# Reading a binder interface on the TNT 1-94-like beta-barrel domain, mutation by mutation

The surface covered here is a mixed one: a greasy patch on the barrel's strands, a positive charge beside it, and a loop that offers its backbone for hydrogen bonds. It belongs to the retrovirus-related Pol polyprotein from transposon TNT 1-94-like beta-barrel domain-containing protein of Cephalotus follicularis. The binder is a 94-residue miniprotein. Every structure and outcome below is computed; none has been measured at the bench.

Target sequence: MFMIELNLALTRRSSWVLDTGCGTNLCNSLQGLRNVRKLGTGDLELRLGDGSRIIAEAVGIYDVTLCNGYVLILDPCYFISNVVRNIISVSYLRNLGLEIRFQDIRCFAYSDNVCVGNGFIDNGLFVLTQPKILSIERSNRKDKEKLN

Starting binder sequence: EKTLKLKGKAKNGFVLFPKKDIEKAAKNKDVVLEVTQEFDDGDVTIDLTFDPDDLEDLSALAIKKTDDDGDSYTVYVAEDPEGLAVRVKKNKKN

Backbone model:
């Protein structure tokens, strides 16, 4: 499905997409991995939904900070440089005990009945929201400006 | 032109600002979210000021704040099914 891949190319590469068909977590940047181990040719090959094959280049642990500061630890997470968006396996989340609830065009992740993350539909995929980082030097200052 | 101050409801590990209160506040007032987070060594109160339009589009923010004593906090503001959820985490020193 080349049209689906084109839509993914038009979206942010740093995004994390929920996927029900992949049993593992994938990232497209080494910067976020710790405990990185390089993989040799043939150590791991994945087949995408369009039949194409990709080879995992490294493996490590990826810490994903969700919108309320909950740190989702993806262990293992495989690095594949040409994957369009980062992928979180829904089966992995379920094994961690997380529940994903869908509400219209939104989704919400729960840990022990506490909402720890949210997401939305973007080009037909559920994308988890990561917090936008802002820095304000004085915590006691009341600022009327936007969250800059 | 008047600032509306909301205090929210304490929950287990976060403060919730109910959706109805956020929707009221979105009408032409600057809004201050007053967040009190309990820590083992005392409570911390932080005021967050928002333009009303920003509150309606808010999905997730991490705001870094440093107090006058040099203590650093990260304030997470996120959409929750019942409104806005705010959690204050104390950052480690050094």

On the target, the greasy patch includes Phe108, Tyr110, Val114 and Cys115, with Arg106 as the charge. The loop runs from Thr129 to Leu134, and Cys67, Asn68 and Gly69 lie at another edge. The binder reaches this surface mainly with strand 5 (Ala60 to Lys65), strand 6 (Tyr76 to Glu79) and two loop residues, Phe14 and Pro81.

Each trial mutates the best design so far, called the parent. Try to answer each question before reading on.

## Trial 1: L61H + Y76R + E79N

Leu61 sits on binder strand 5, Tyr76 and Glu79 on strand 6. What happens when they become histidine, arginine and asparagine?

Result: the triple mutant is a poorer predicted binder, and the parent stays. Leu61 had packed on target Lys132 and Leu134, Tyr76 on Asn68 and Gly69, and Glu79 had formed a salt bridge with Arg106. The model cannot place the mutant reliably, so its new contacts are unknown. One likely factor is that asparagine has no charge to offer Arg106.

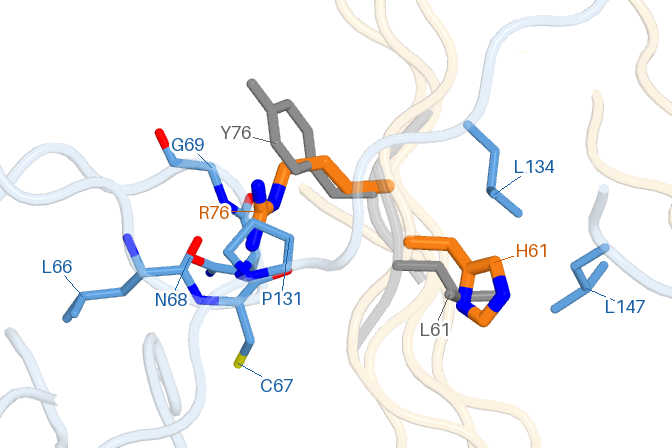
Close-up of L61H and Y76R, old side chains gray and new ones orange, with target residues including Asn68, Gly69, Pro131 and Leu134 in blue. Throughout, dashed lines are the polar contacts of just the one model drawn; the text goes by what most predictions agree on, which may be fewer bonds.

## Trial 2: D54Q + D80Y + P81F

Asp54 lies in binder helix 2; Asp80 and Pro81 share a loop. Does this loop suit two large aromatic residues?

Result: the mutations are predicted to be deleterious together, so the parent is kept. Pro81 had packed on target Phe108 and Cys115, while Asp80 only grazed the same pair and Asp54 grazed Leu147. No dependable placement emerges for the mutant. Two bulky rings may be too large for a site that compact proline fills.

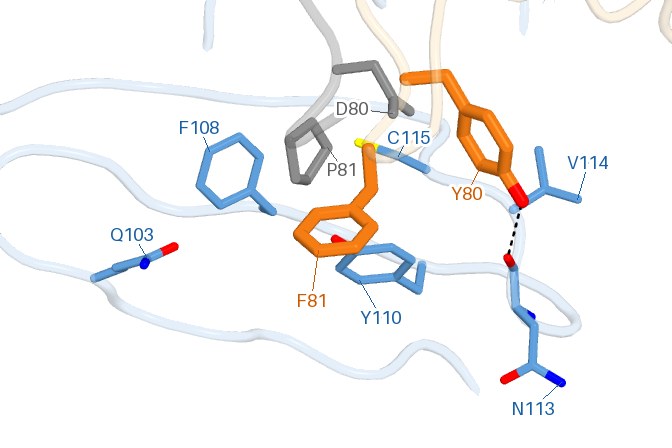
Close-up of P81F and D80Y near target Phe108, Tyr110, Val114 and Cys115.

## Trial 3: S59N + P81F

Here P81F returns without D80Y, joined by a change at Ser59, in the loop before strand 5. Is this pair easier to accommodate?

Result: it ranks lower than the parent, which remains in place. Ser59 had used its backbone to hydrogen-bond target Asn118, and Pro81 had covered Phe108 and Cys115. The mutant's pose is too uncertain to show what replaces them. Phenylalanine's size is again a plausible problem, though S59N could share the blame.

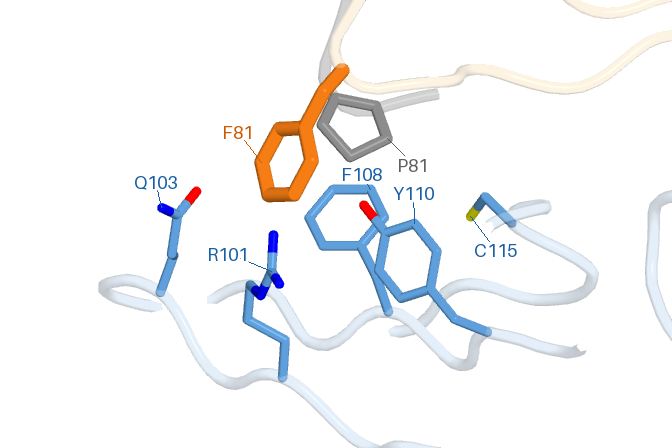
Close-up of P81F with target residues including Gln103, Phe108, Tyr110 and Cys115.

## Trial 4: D47E + K65L

Asp47 is on binder strand 4 and Lys65 at the end of strand 5. One mutation keeps its charge; the other swaps charge for grease. Which way does the balance tip?

Result: neither way. The pair is predicted to be neutral, and the parent is not replaced. The binder shifts, and Leu65 now packs on target Phe2, Ile4 and Ile136, while Glu47 packs on Met3 and makes backbone hydrogen bonds with Phe2 and Ile4. In exchange, Phe14 loses Val114, and binder Asp30 ends up near the like-charged target Glu5. These losses may offset the gains.

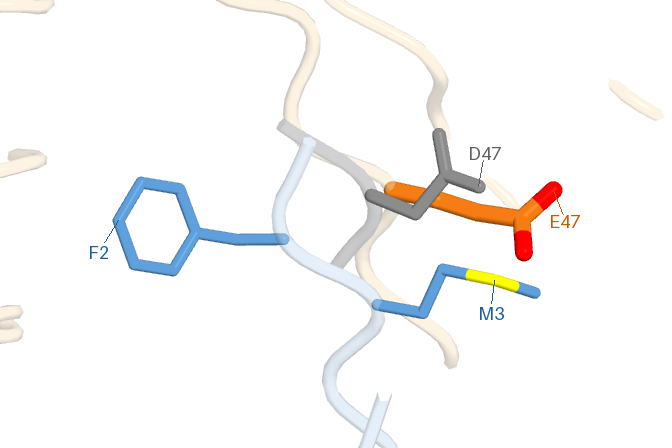
Close-up of D47E, the old binder laid onto the new pose, with target Phe2 and Met3.

## Trial 5: F50L + P81R

Phe50 belongs to binder strand 4. Pro81 is now tested with a long, charged side chain. Can arginine do proline's job?

Result: the double mutant is a poorer predicted binder, and the parent carries on. Pro81 had packed on target Phe108 and Cys115; Phe50 had only brushed Leu147. The mutant has no trustworthy pose to compare. A positive charge probably suits this nonpolar spot badly, but the two mutations were not separated.

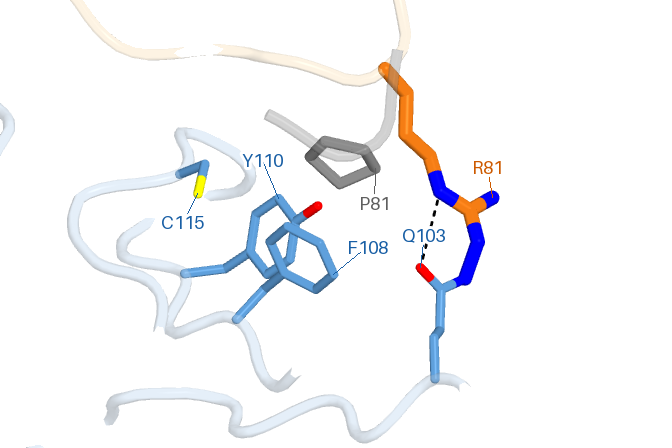
Close-up of P81R facing target Gln103, Phe108, Tyr110 and Cys115.

## Trial 6: K65R + A78W

Lys65 keeps its charge as arginine, while Ala78, in the middle of binder strand 6, becomes the largest side chain available. Is there room for it?

Result: the pair ranks higher in the predictions and becomes the new parent. Ala78 had packed on target Cys67 alone. Trp78 packs on Cys67 and Asn68, and its side chain hydrogen-bonds the backbone of Cys115. Arg65 now packs on Leu147, and after a shift in pose Ile63 reaches Glu145 and Arg87 reaches Tyr70. Tryptophan's large surface plausibly helps, though K65R came with it.

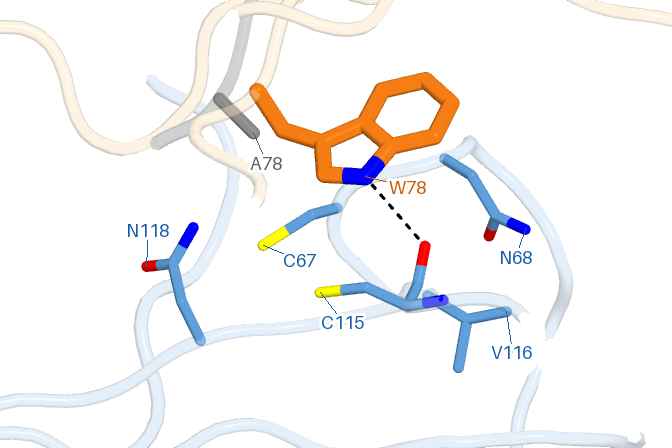
Close-up of A78W with target residues including Cys67, Asn68, Cys115 and Asn118.

## Trial 7: E79Q + P81G

Glutamine is nearly the same size as glutamate but uncharged, and glycine has no side chain. How much do the ends of this short stretch matter?

Result: the change is predicted to be strongly deleterious, and the parent holds. Glu79 had paired with target Arg106 and hydrogen-bonded Asn118 through its backbone, while Pro81 had packed on Phe108, Tyr110 and Cys115. The mutant cannot be positioned with confidence. Losing the charge opposite Arg106 probably hurts, but glycine also removes packing surface.

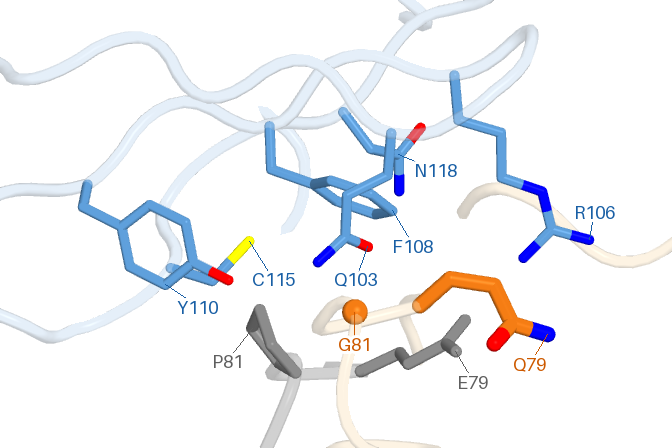
Close-up of E79Q and P81G beside target residues including Arg106, Phe108, Cys115 and Asn118.

## Trial 8: I63Y + Y76T + R87W

These three residues lie on three different binder strands: 5, 6 and 7. What follows when one position gains a ring, another loses one and a third trades charge for a ring?

Result: a far poorer predicted binder, so the parent stays. Ile63 had packed on target Leu134 and Glu145, Tyr76 on Asn68 and Gly69, and Arg87 on Tyr70, with a side-chain hydrogen bond to the backbone of Asn68. No clear pose survives. Threonine is probably too small to replace Tyr76's cover, although all three changes are suspects.

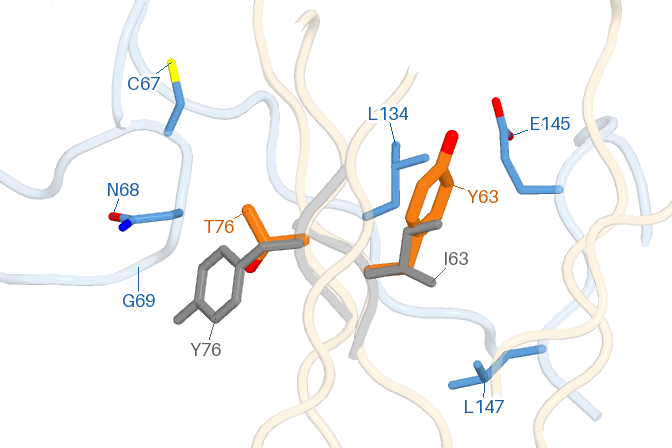
Close-up of I63Y and Y76T, laid onto the earlier design's pose, with target residues including Asn68, Gly69, Leu134 and Glu145.

## Trial 9: D47E + Y76F + W78S

Tyr76 loses only its hydroxyl group, Trp78 loses nearly everything, and D47E is tried again. Does strand 6 still hold?

Result: the set ranks far lower, and the parent is unchanged. Trp78 had packed on target Cys67 and Asn68 and hydrogen-bonded the backbone of Cys115; Tyr76 had covered Asn68 and Gly69. The mutant's arrangement is unresolved. Small serine cannot supply tryptophan's packing, a likely though unisolated cause.

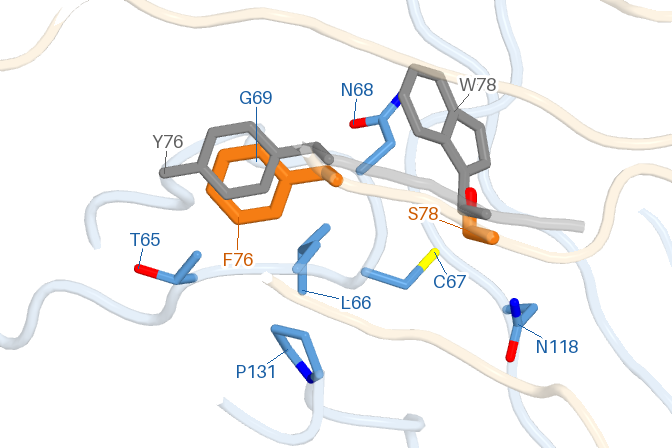
Close-up of Y76F and W78S with target residues including Cys67, Asn68, Gly69 and Pro131.

## Trial 10: F14L + A62T + I63L

Phe14 sits in a binder loop, and Ala62 and Ile63 are neighbors on strand 5. Are these modest swaps tolerated?

Result: together they are predicted to be deleterious, and the parent stays. This time the new pose is readable. Leu14 only grazes target Val114, which Phe14 had packed on. Thr62 keeps its backbone hydrogen bonds with Lys132 and Leu134 but loses Ile133, and Leu63 loses Glu145. Elsewhere, Lys64's backbone bond to Leu134 and Arg87's packing on Tyr70 disappear. The missing aromatic ring at position 14 may contribute.

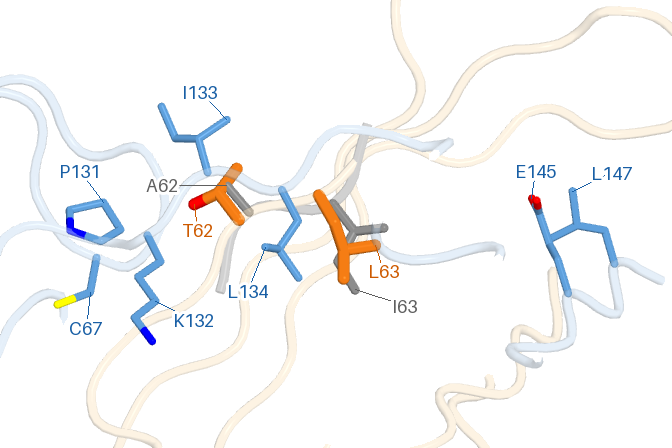
Close-up of A62T and I63L near target residues including Lys132, Ile133, Leu134 and Glu145.

## Trial 11: I63A + K64Q

Two neighbors on binder strand 5 change: one shrinks, the other loses its charge. Does the strand need both?

Result: the double mutant ranks about level with the parent, so it is not adopted. Ala63 barely meets target Leu134, whereas Ile63 had packed on Leu134 and Glu145. Gln64 has no lasting contact, though Lys64 had packed on Ile133 and bonded Leu134 through its backbone. The pose shifts, but the listed contacts do not explain why these losses cost so little.

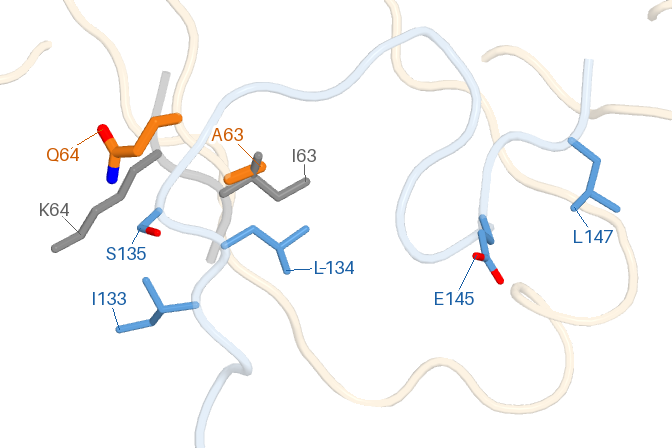
Close-up of K64Q and I63A with target residues including Ile133, Leu134 and Glu145.

## Trial 12: F14L + S59V + E79N

Two binder loop positions and one on strand 6 are altered. What becomes of the interface when leucine, valine and asparagine arrive together?

Result: the prediction falls far below the parent, which is retained. Phe14 had packed on target Val114, Ser59 had held Asn118 through its backbone, and Glu79 had bonded Asn118 the same way while pairing with Arg106. The mutant gives no pose worth interpreting. The lost negative charge at 79 is again a reasonable suspect, not a proven one.

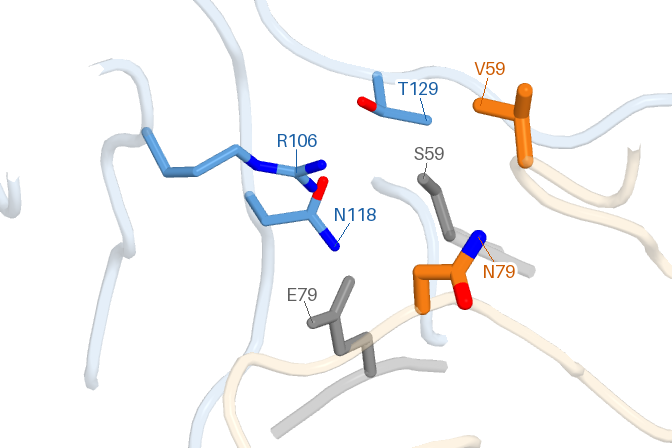
Close-up of E79N and S59V near target Arg106, Asn118 and Thr129.

## Trial 13: N28V + Y76F + A85S

Asn28 is in a binder loop and Ala85 on strand 7. Y76F reappears, this time with Trp78 intact. Does the hydroxyl matter?

Result: the set is a better predicted binder and becomes the new parent. Phe76 keeps target Asn68 and Gly69 and adds Pro131. Positions 28 and 85 have no steady target contact before or after, and Ile63 loses Glu145 as the pose shifts. A purely nonpolar ring may suit Pro131 better, but the other two mutations could contribute in ways the contacts do not show.

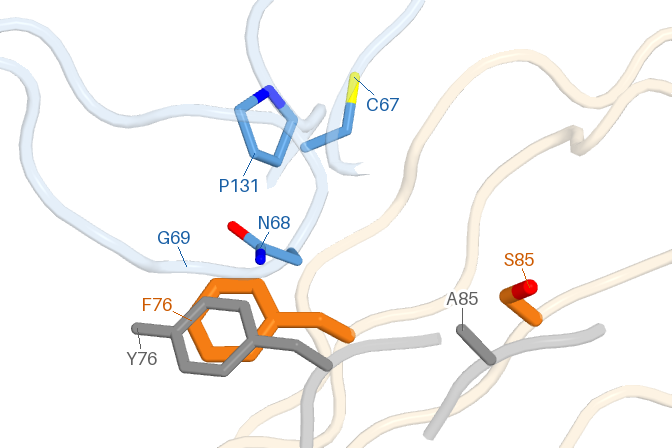
Close-up of Y76F and A85S with target Cys67, Asn68, Gly69 and Pro131.

## Trial 14: F14Y + D47E + L58I

Phe14 gains a hydroxyl, Asp47 grows slightly, and Leu58, in the loop before strand 5, changes shape. Can such small edits move the ranking?

Result: yes, upward. The trio is predicted to be beneficial and becomes the parent. Yet Tyr14 packs on target Val114 just as Phe14 did, Glu47 loses only a faint touch on Lys146, and position 58 meets nothing steadily in either design. The pose shifts, but the contacts do not explain the gain.

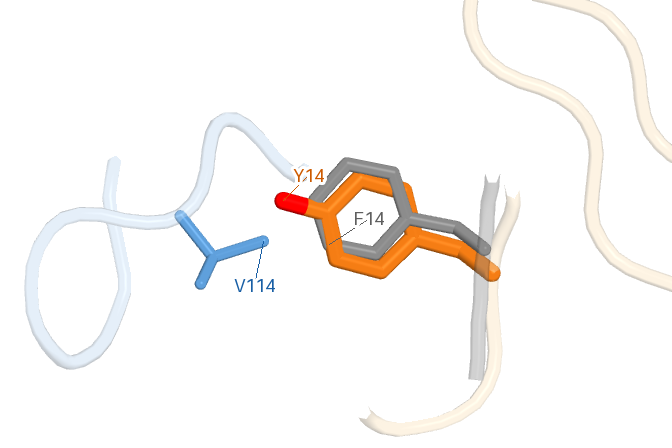
Close-up of F14Y packing near target Val114.

## Trial 15: Y14F + S59Q + E79Q

Tyr14 reverts to phenylalanine, while Ser59 and Glu79 both become glutamine. Which contacts can survive?

Result: many do, but the mutant ranks lower and the parent stays. Phe14 still packs on target Val114, and residues 59 and 79 keep their backbone hydrogen bonds to Asn118. Lys64 even gains a backbone bond with Leu134. What vanishes is the salt bridge to Arg106, since glutamine is uncharged, and that is the likeliest reason for the drop.

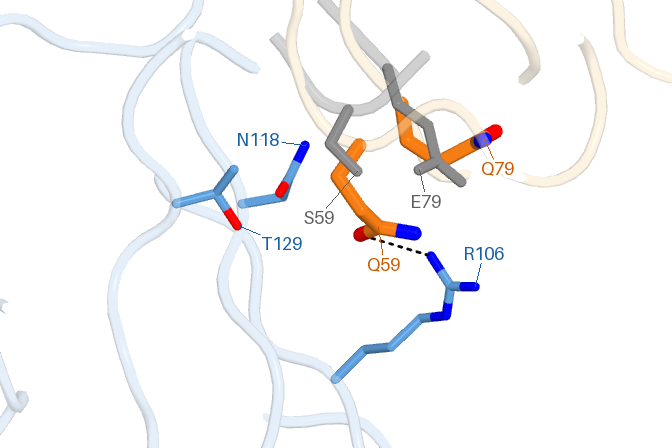
Close-up of E79Q and S59Q with target Arg106, Asn118 and Thr129.

## Trial 16: Y14L + D54N + F76W

Leucine returns at position 14, Asp54 loses its charge, and Phe76 becomes a larger aromatic. Does more ring at 76 mean more binding?

Result: not in this combination, which is a far poorer predicted binder; the parent remains. Trp76 keeps target Asn68, Gly69 and Pro131 and even adds Cys67. Leu14, however, barely reaches Val114, and residue 54 has no steady contact either way. Losing the aromatic ring at 14 may matter, but the size of the drop is not explained by contacts alone.

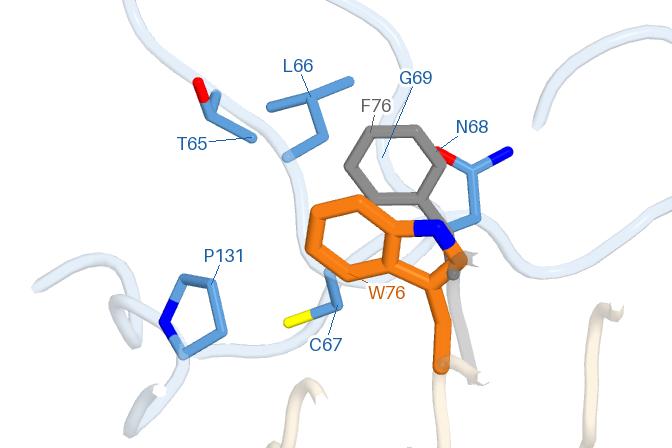
Close-up of F76W with target residues including Cys67, Asn68, Gly69 and Pro131.

## Trial 17: A62V + R65K

Ala62 grows on binder strand 5, and Arg65 returns to lysine. Is extra grease beside the target loop useful?

Result: the pair is predicted to be deleterious, leaving the parent in place. Val62 keeps the backbone bonds with target Lys132 and Leu134 and adds packing on Pro131 and Ile133, while Ile63 gains Ile136. But Phe76 loses Pro131, and Lys65 loses a light touch on Ile136. Bulkier valine may compete with Phe76 for Pro131.

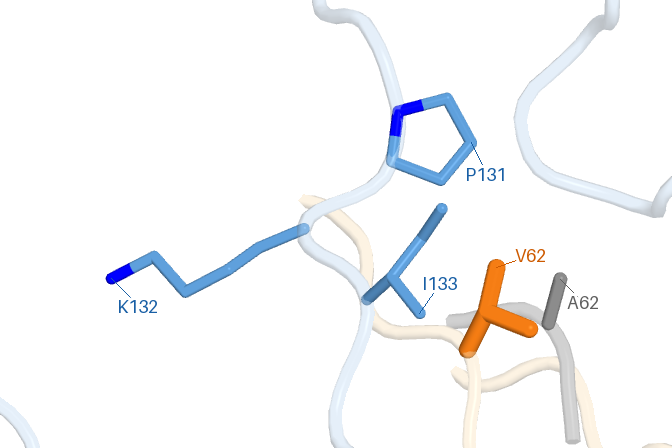
Close-up of A62V with target Pro131, Lys132 and Ile133.

## The best design

The parent from Trial 14 is the overall best, and it ranks far higher than the starting design in the predictions. It carries F14Y, N28V, D47E, L58I, K65R, Y76F, A78W and A85S.

Final binder sequence: EKTLKLKGKAKNGYVLFPKKDIEKAAKVKDVVLEVTQEFDDGDVTIELTFDPDDLEDISALAIKRTDDDGDSYTVFVWEDPEGLSVRVKKNKKN

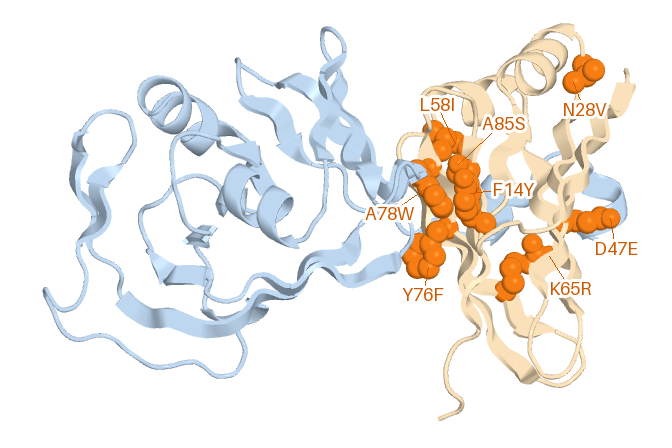
The whole final complex, target pale blue and binder pale orange, with the side chains that differ from the start as orange spheres.

## What this target wants from a binder

The predictions favor an aromatic core on binder strand 6. At 78, tryptophan covers target Cys67 and Asn68 and bonds the backbone of Cys115; it arrived with K65R, and the set containing W78S fell far. At 76, phenylalanine covers Asn68, Gly69 and Pro131. Sets with arginine, threonine or tryptophan there all ranked lower, so added size is no guarantee.

Position 79 favors glutamate, facing Arg106. All four sets that replaced it with an uncharged residue ranked lower, always alongside other changes.

Position 81 favors proline against the greasy patch around Phe108 and Cys115. Sets with phenylalanine, arginine or glycine all did worse, though none tested it alone.

Position 14 favors an aromatic residue against Val114. Every set with leucine ranked lower; tyrosine's edge over phenylalanine is less certain.

On strand 5, the backbone bonds to Lys132 and Leu134 seem worth keeping, with small alanine at 62. Positions 63 and 64 tolerated one joint change, so they look less demanding. Ser59 is best left alone for now, since every set that altered it did worse.

Avoid removing the charge at 79, shrinking the strand 6 aromatics, or judging a mutation by contacts alone: some sets gained contacts and still ranked lower.